Nanobody design against a PqqD family chaperone

The surface this nanobody covers is a patch of β-strands and adjoining loops near the N-terminus of its target, a lasso peptide biosynthesis PqqD family chaperone from Amycolatopsis anabasis. The patch offers nonpolar and polar side chains, along with backbone groups available for hydrogen bonding.

Target sequence: MSPHLRPDIATTHTEHGTVLLDGRTGRYYQLNPTGTRILHALESGHTPAQIATQLADLHHLDPDRARRDVDAITTRLHTANLLEDP

Starting nanobody: QVQLVESGGGLVQAGGSLRLSCAASESISSFIFIGWFRQAPGPEREFVATIEISNGNTYYRNSVKGRFTISRDNAKNTVYLQMNNMKPEDTAVYYCAALGLYSEPGDDGWTYWGQGTQVTVSS

Predicted structure:
């Protein structure tokens, strides 16, 4: 159910978040600390809905805003062709 | 100010080999990735290969995989591109590039670039 990064995506932690490098094209993408948290939760098998609930609870966010942020990260990863197909 | 200096370019016959060097003016451990791009006559610059500095993992454009090998020598702050079984399609200006730890959000380019070295593969 949860999306997964392609195996040829390099993932590197920095003090400002995470850098994802596409090993086929050399394009890179940066995630801020919130995006990094979302990515880790996705890779740990959490669903977007579960992640949104966790973020809304932890940071006292509007649940709709938390879900939009999770969906935006997932869409960005998909649009950038960083995810394996289901 | 970080400087990357390429060397080793030149003319080679198809099927031949060249080794490019990229010397950095400071420790390469300050980079996340260092690698190579190339630009043929035309608008497109294309990725060739990179090495992830923290773990040594390497990544290659599909068309060069098995023919090109990227490696590093941390003591010399140098990255190498061994290019074997070269083809006319490999003809390009080759640029060393590095992605630093401190990149601005929204940037879509690598942080540091060399001036390039010409590689020409004749038939």
């Amino acid at each position: 159910m949860s999306p997964h990064l392609r195996p040829d995506i390099a993932t590197t932690h920095t003090e400002h978040g995470t850098v994802l490098l596409d090993g086929r094209t050399g394009r890179y993408y940066q995630l801020n600390p919130t995006g990094t948290r979302i990515l880790h939760a996705l890779e740990s098998g959490h669903t977007p809905a579960q992640i949104a609930t966790q973020l809304a609870d932890l940071h006292h966010l509007d649940p709709d805003r938390a879900r939009r942020d999770v969906d935006a990260i997932t869409t960005r990863l998909h649009t950038a062709n960083l995810l394996e197909d289901p | 100010q970080v400087q990357l200096v390429e060397s080793g370019g030149g003319l080679v016959q198809a099927g031949g080999s060249l080794r490019l060097s990229c010397a950095a003016s400071e420790s390469i451990s300050s980079f996340i990735f260092i690698g190579w791009f190339r630009q043929a006559p035309g608008p497109e610059r294309e990725f060739v290969a990179t090495i992830e500095i923290s773990n040594g993992n390497t990544y290659y454009r599909n068309s060069v995989k098995g023919r090109f090998t990227i490696s590093r020598d941390n003591a010399k702050n140098t990255v190498y591109l061994q290019m074997n079984n070269m083809k006319p399609e490999d003809t390009a200006v080759y640029y060393c590039a590095a992605l630093g730890l401190y990149s601005e959000p929204g940037d879509d380019g690598w942080t540091y670039w060399g001036q390039g070295t010409q590689v020409t593969v004749s038939s």

Every structure and binding outcome here is computed, not measured. Residues are numbered sequentially along each chain, without an antibody numbering scheme.

At the start, the binder's CDR1 lies against target Ala10, Thr12 and Leu21, and CDR2 meets Ala10, Thr12 and Gly23. Framework Phe47 covers target Arg24 to Gly26, while CDR3 gathers around target Tyr28. Each variant makes one substitution in the parent, the best design so far, and is compared with it.

1. For the Ile32Leu variant, in which direction, if any, does predicted binding change? Upward: it improves, and the variant becomes the parent. In CDR1, Ile32 rests against target Thr12, whereas leucine also reaches Thr14 and Val19. The two side chains are equal in size but branch at different points, so the gain probably comes from shape.

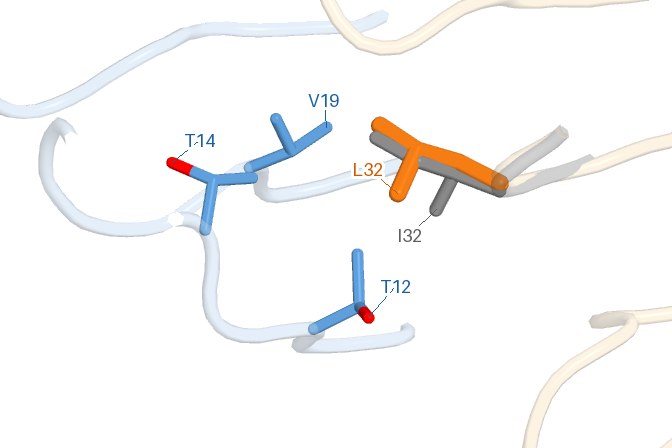
Ile32Leu, with the old side chain in gray, the new one in orange, and target Thr12, Thr14 and Val19 in blue. Only one of the repeated predictions is pictured each time, with dashes for its possible hydrogen bonds; the discussion ignores those that don't recur across predictions.

2. What, is the predicted effect of Gly109Asn on binding? Neutral, so the parent stays. Either residue at this CDR3 position makes a backbone hydrogen bond to target Tyr28, which needs no particular side chain. Nearby, binder Glu104 gains a backbone bond to Tyr28 as binder Asp107 loses one, and new contacts with target Gly23 and Arg27 bring no net benefit.

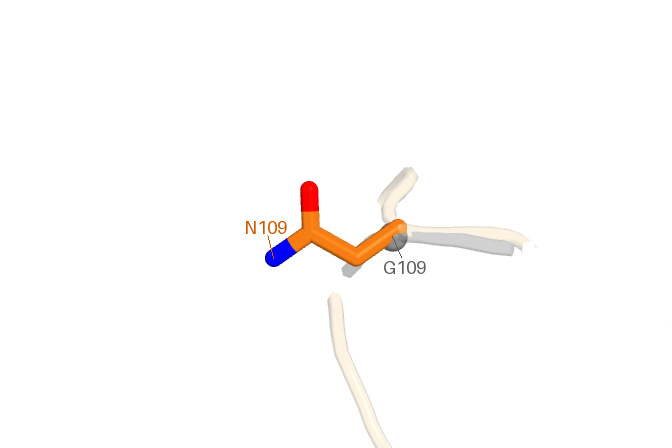
Gly109Asn, with no target residue near enough to be drawn.

3. Which way does predicted affinity move with Trp110Tyr? Steeply downward, and Trp110 is retained. This CDR3 tryptophan lies against target Leu21 and Tyr28 and hydrogen-bonds to the backbone of Gly26. With tyrosine, the binder cannot be placed reliably, suggesting that the smaller ring cannot supply both the packing and the bond.

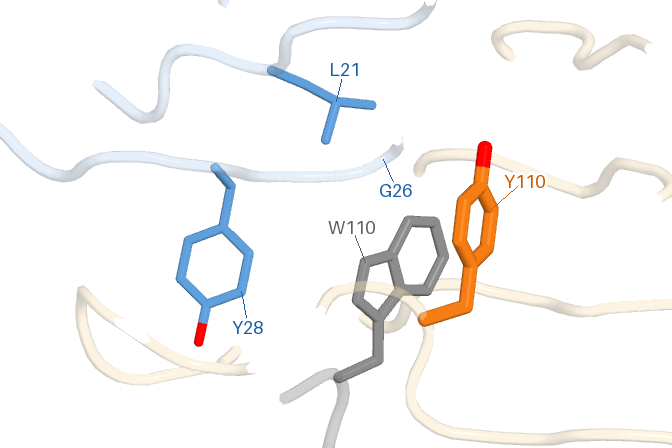
Trp110Tyr beside target Leu21, Gly26 and Tyr28.

4. What does Glu52Tyr do to the modelled interaction? It loosens it greatly, and the parent stands. Glu52, in CDR2, hydrogen-bonds to target Thr12, while the variant yields no trustworthy complex. A bulky ring may not fit against this strand.

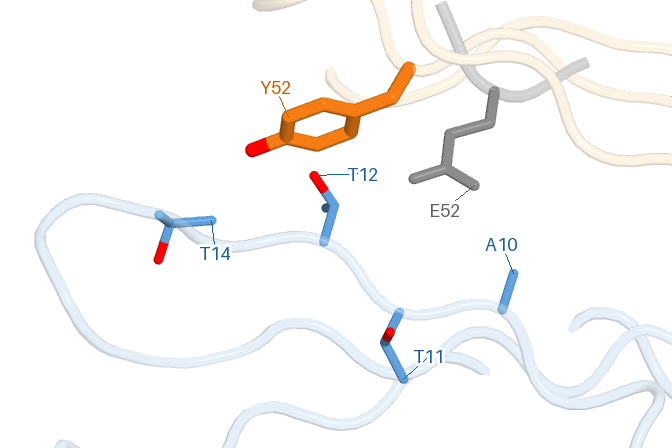
Glu52Tyr beside target Ala10, Thr11, Thr12 and Thr14.

5. Should Tyr59Gln count as an upgrade, a downgrade or a lateral move? A large downgrade in predicted binding, so it is dropped. Tyr59, in CDR2, spans target Ala10 and Gly23, and with glutamine the binder's placement becomes uncertain. Such small target residues plausibly suit a flat ring better than a flexible polar chain.

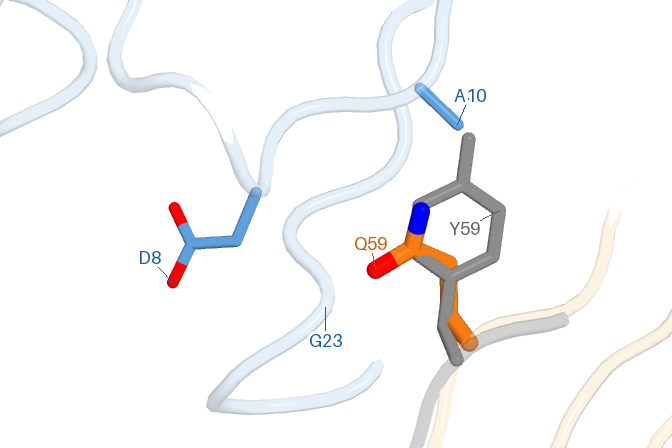
Tyr59Gln beside target Asp8, Ala10 and Gly23.

6. Is Ser103Leu good news, bad news or neither? Very good news for predicted binding, and the variant becomes the parent. Ser103, in CDR3, touches target Tyr28 and hydrogen-bonds to Gln30; leucine gives up that bond and nestles against both. Backbone bonds also form from binder Asp107 to target Gln30 and from binder Asp108 to target Tyr28, although Leu32 loses touch with target Thr14. Added nonpolar contact may settle the whole loop against the strand.

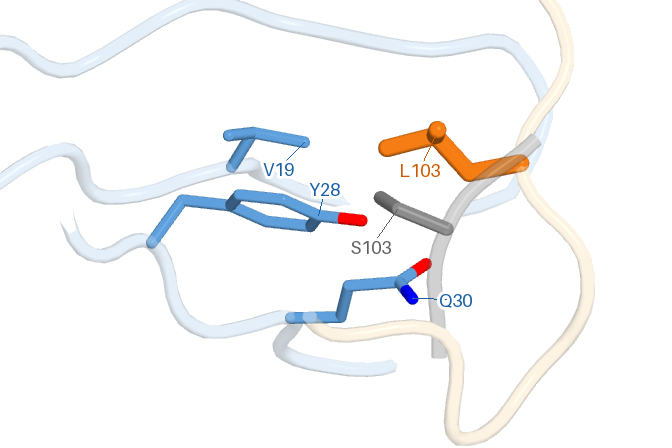
Ser103Leu beside target Val19, Tyr28 and Gln30.

7. For Trp110Tyr in this new parent, what is the direction of any change? Downward: predicted binding deteriorates sharply, and tryptophan stays. Its contacts with target Leu21, Gly26 and Tyr28 again give way to an unreliable complex. Leu103 apparently cannot compensate for the missing indole.

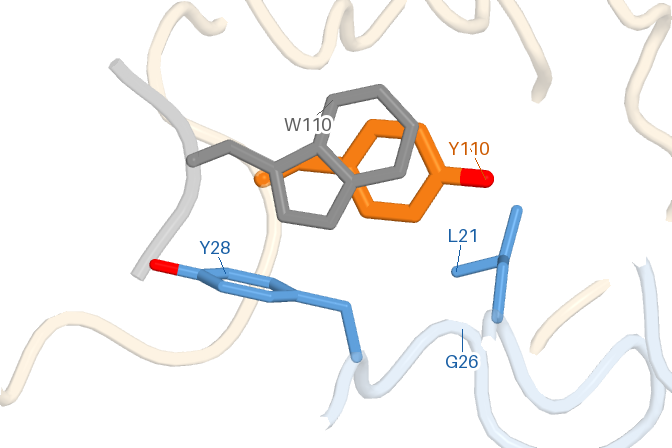
Trp110Tyr with target Leu21, Gly26 and Tyr28.

8. What is the expected effect of Gly109Asn now that Leu103 is present? Neutral, and glycine remains. The backbone bond from position 109 to target Tyr28 survives, while the one from binder Asp108 disappears at no evident cost.

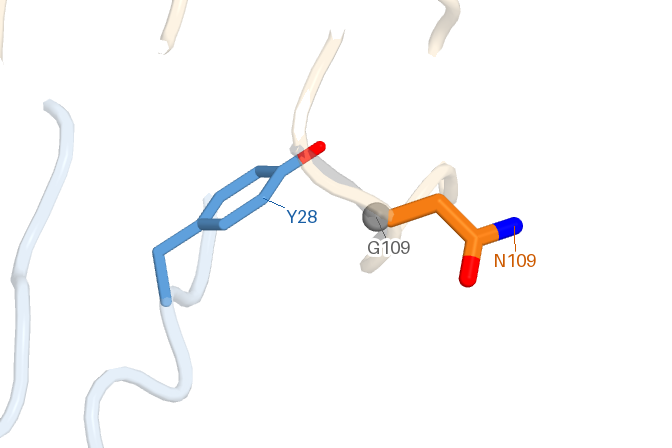
Gly109Asn beside target Tyr28.

9. In which direction does computed affinity move with Tyr59Ile? Far downward, so the parent is kept. Isoleucine still meets target Ala10 and Gly23 but misses Asp8, which tyrosine reaches in this parent. Binder Phe47 also loses target Arg24, though Leu32 regains target Thr14. Nonpolar character alone seems a poor replacement for the ring's shape and reach.

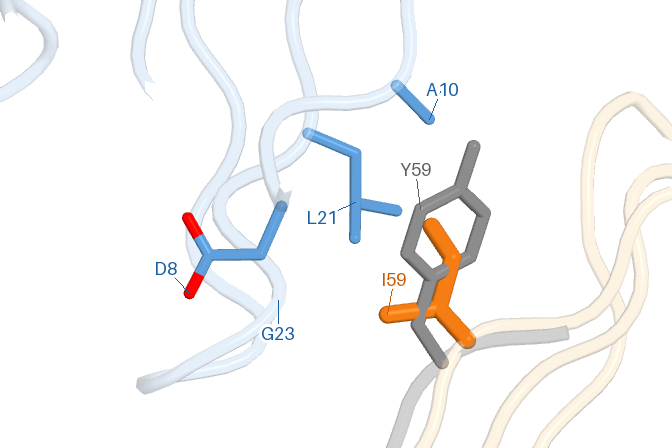
Tyr59Ile beside target Asp8, Ala10, Leu21 and Gly23.

10. What does Gly109Asp do to the predicted interaction? Nothing notable; it holds, and the parent is unchanged. Like asparagine, aspartate keeps the backbone bond to target Tyr28 while binder Asp108 loses its own. Even a negative charge appears tolerable where the main chain makes the contact.

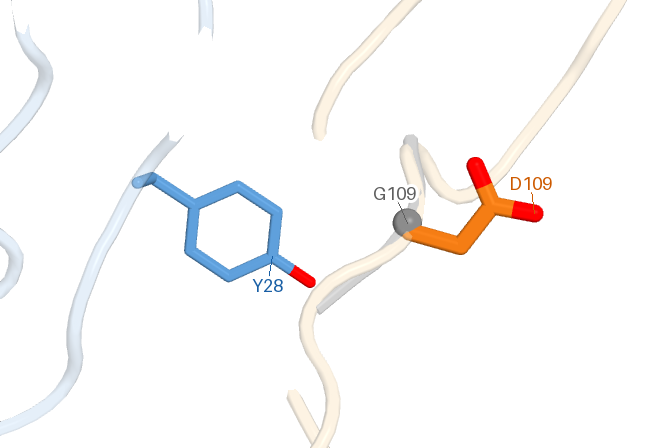
Gly109Asp beside target Tyr28.

11. How should Leu101Lys be graded against the parent? As an upgrade in predicted binding, and it is carried forward. Leu101, in CDR3, has no lasting contact with the target, and lysine only grazes target Thr14. The contacts do not explain the gain, although a charged side chain may suit a position that has little packing to do.

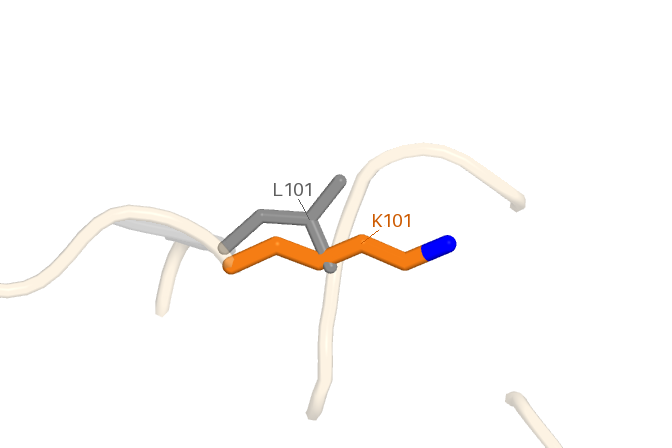
Leu101Lys, with no target residue near enough to be drawn.

12. What kind of news is Gly109Asn for the parent carrying Lys101? Neither good nor bad for predicted binding, so it is not adopted. Once more, the backbone bond from position 109 to target Tyr28 persists and that from binder Asp108 is lost.

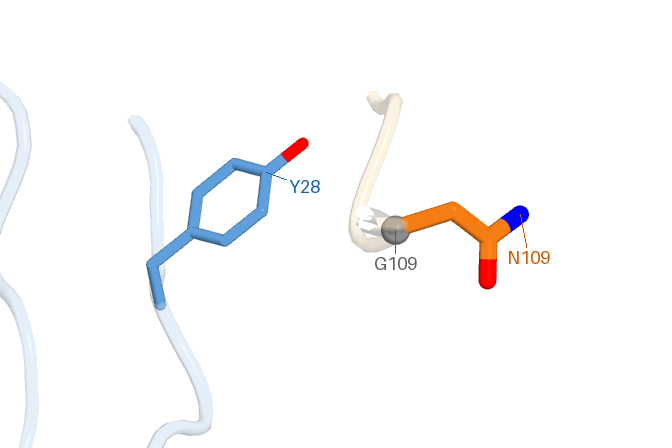
Gly109Asn with target Tyr28.

13. For the Glu52Asn variant, does predicted binding shift in either direction? It does not, and Glu52 stays. In this parent, glutamate only brushes target Ala10, Thr11 and Thr12, whereas asparagine hydrogen-bonds to the backbone of Thr11. Taken with the tyrosine variant, this suggests that bulk matters more here than charge or any particular bond.

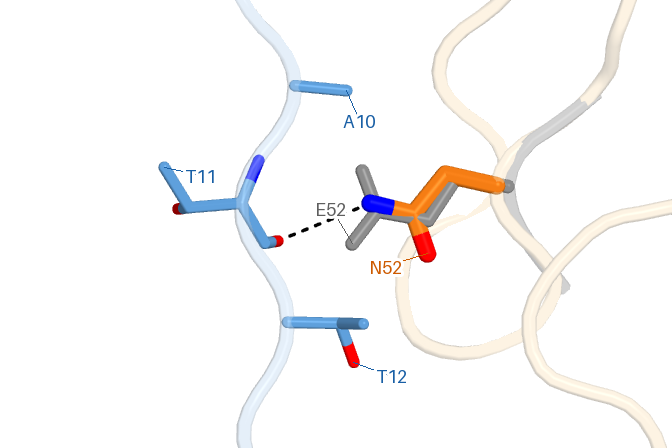
Glu52Asn beside target Ala10, Thr11 and Thr12.

14. What verdict describes the predicted effect of Tyr102Asp? Neutral, leaving the parent in place. Tyr102, in CDR3, skims target Glu15, and aspartate makes no persistent contact. This ring seems too peripheral for its loss to matter.

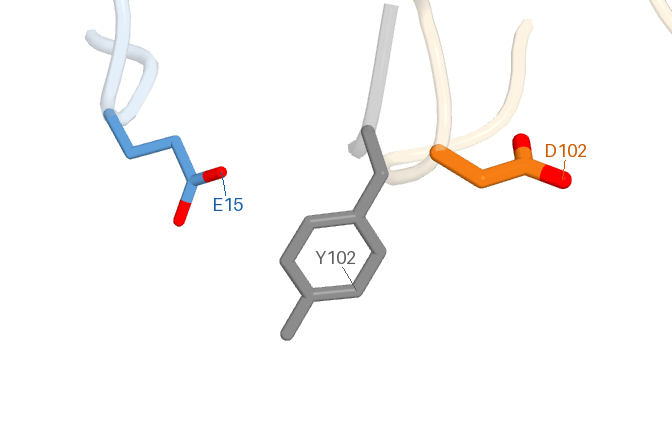
Tyr102Asp beside target Glu15.

15. Where does expected affinity go with Leu103Tyr? A long way down, so leucine is kept. Leucine sits against target Tyr28 and Gln30. Tyrosine keeps Gln30, adds Thr14 and Val19, and hydrogen-bonds to Thr14, but leaves Tyr28. Since serine also touches Tyr28 yet trails leucine, a snug nonpolar fit there probably matters more than reaching further residues.

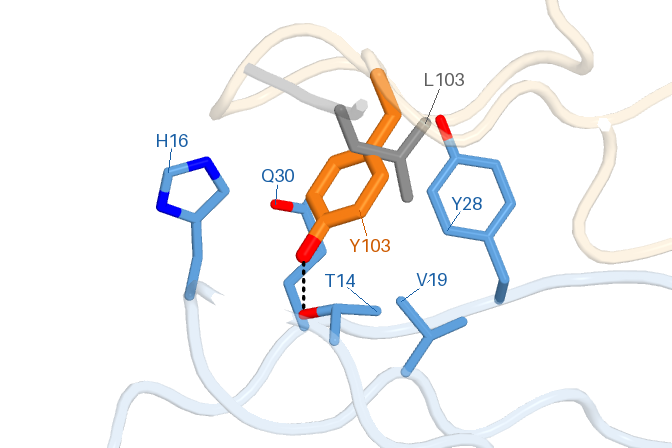
Leu103Tyr beside target Thr14, His16, Val19, Tyr28 and Gln30.

16. What does Tyr59Ser do to the computed interaction? It loosens it, and Tyr59 remains. Serine keeps contact with target Gly23 but loses Asp8 and Ala10, again suggesting that the ring's span matters. The contacts do not explain why serine suffers less than isoleucine.

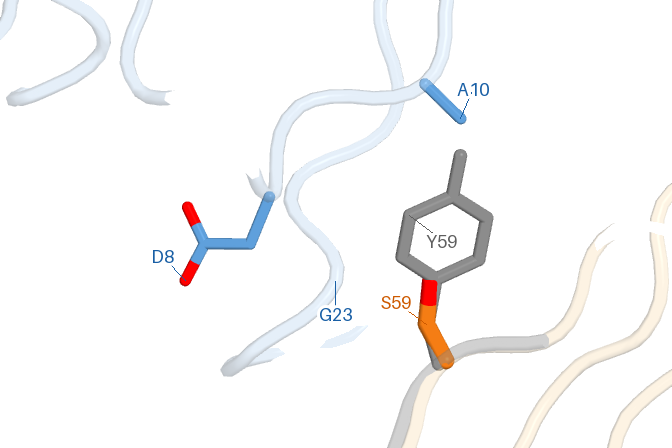
Tyr59Ser beside target Asp8, Ala10 and Gly23.

17. Is Leu32Tyr a step up, down or sideways from the parent? Essentially sideways in predicted binding, so leucine stays. Leu32 now rests only on target Thr12, and tyrosine adds Thr14. The site appears to have room for a ring without rewarding it.

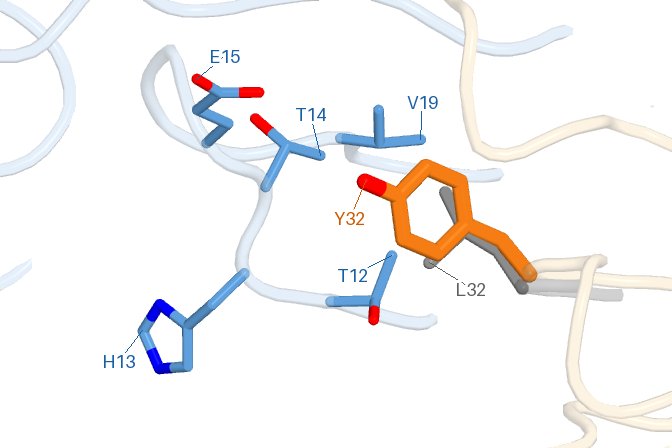
Leu32Tyr beside target Thr12, His13, Thr14, Glu15 and Val19.

18. Is Leu32Lys good news, bad news or neither? Very bad news for predicted binding, and the parent is retained. Lysine gives up target Thr12 and merely grazes Tyr28, while binder Phe33 also loses Thr12. Isoleucine, leucine and tyrosine all sit against that threonine, so a charge here may push CDR1 out of position.

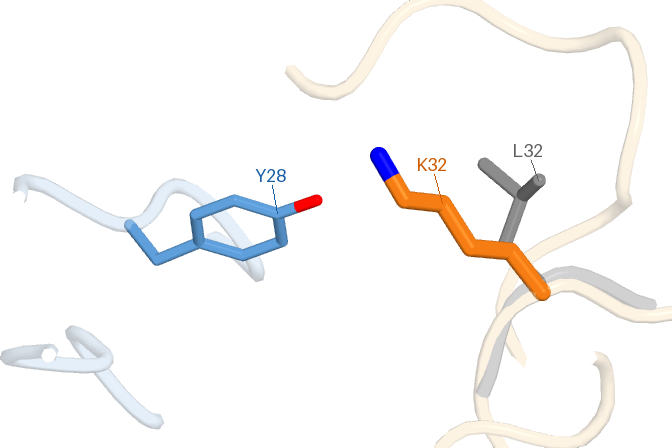
Leu32Lys near target Tyr28, with the old binder laid onto the new pose.

The best design carries Ile32Leu, Ser103Leu and Leu101Lys. It is predicted to bind far better than the starting nanobody, and its interface is modelled with confidence.

Final nanobody: QVQLVESGGGLVQAGGSLRLSCAASESISSFLFIGWFRQAPGPEREFVATIEISNGNTYYRNSVKGRFTISRDNAKNTVYLQMNNMKPEDTAVYYCAALGKYLEPGDDGWTYWGQGTQVTVSS

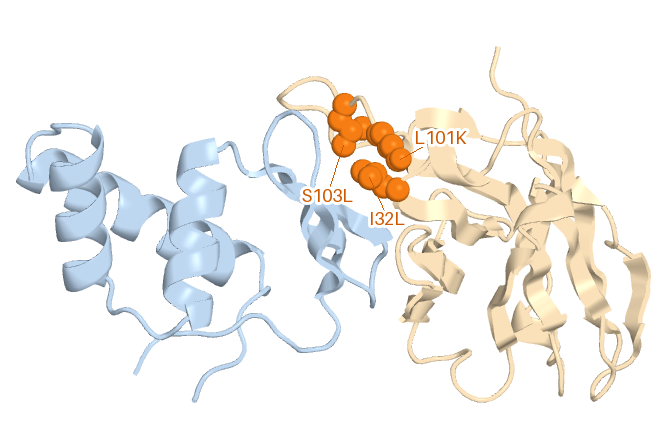
The whole final complex, with the target in pale blue, the binder in pale orange, and side chains that differ from the start as orange spheres.

The predictions favor a binder whose CDR3 covers target Tyr28 and Gln30. Binder Leu99, Leu103 and Trp110 surround Tyr28, while Glu104 and Asp107 to Gly109 make backbone hydrogen bonds to the same strand. Position 103 does best with leucine, and position 110 with tryptophan, which also reaches target Leu21 and Gly26. Elsewhere, they favor binder Tyr59 across target Asp8, Ala10 and Gly23, and leucine or tyrosine at position 32 against target Thr12. Binder Phe33 and Phe47 complete the interface, though, like Leu99, they are untested by substitution.

There is more freedom where side chains make little contact. Lysine is preferred to leucine at binder position 101, while asparagine at 52, aspartate at 102 and either of these at 109 change little. The predictions argue against replacing Trp110 or Tyr59, putting tyrosine at 52 or 103, and placing lysine at 32.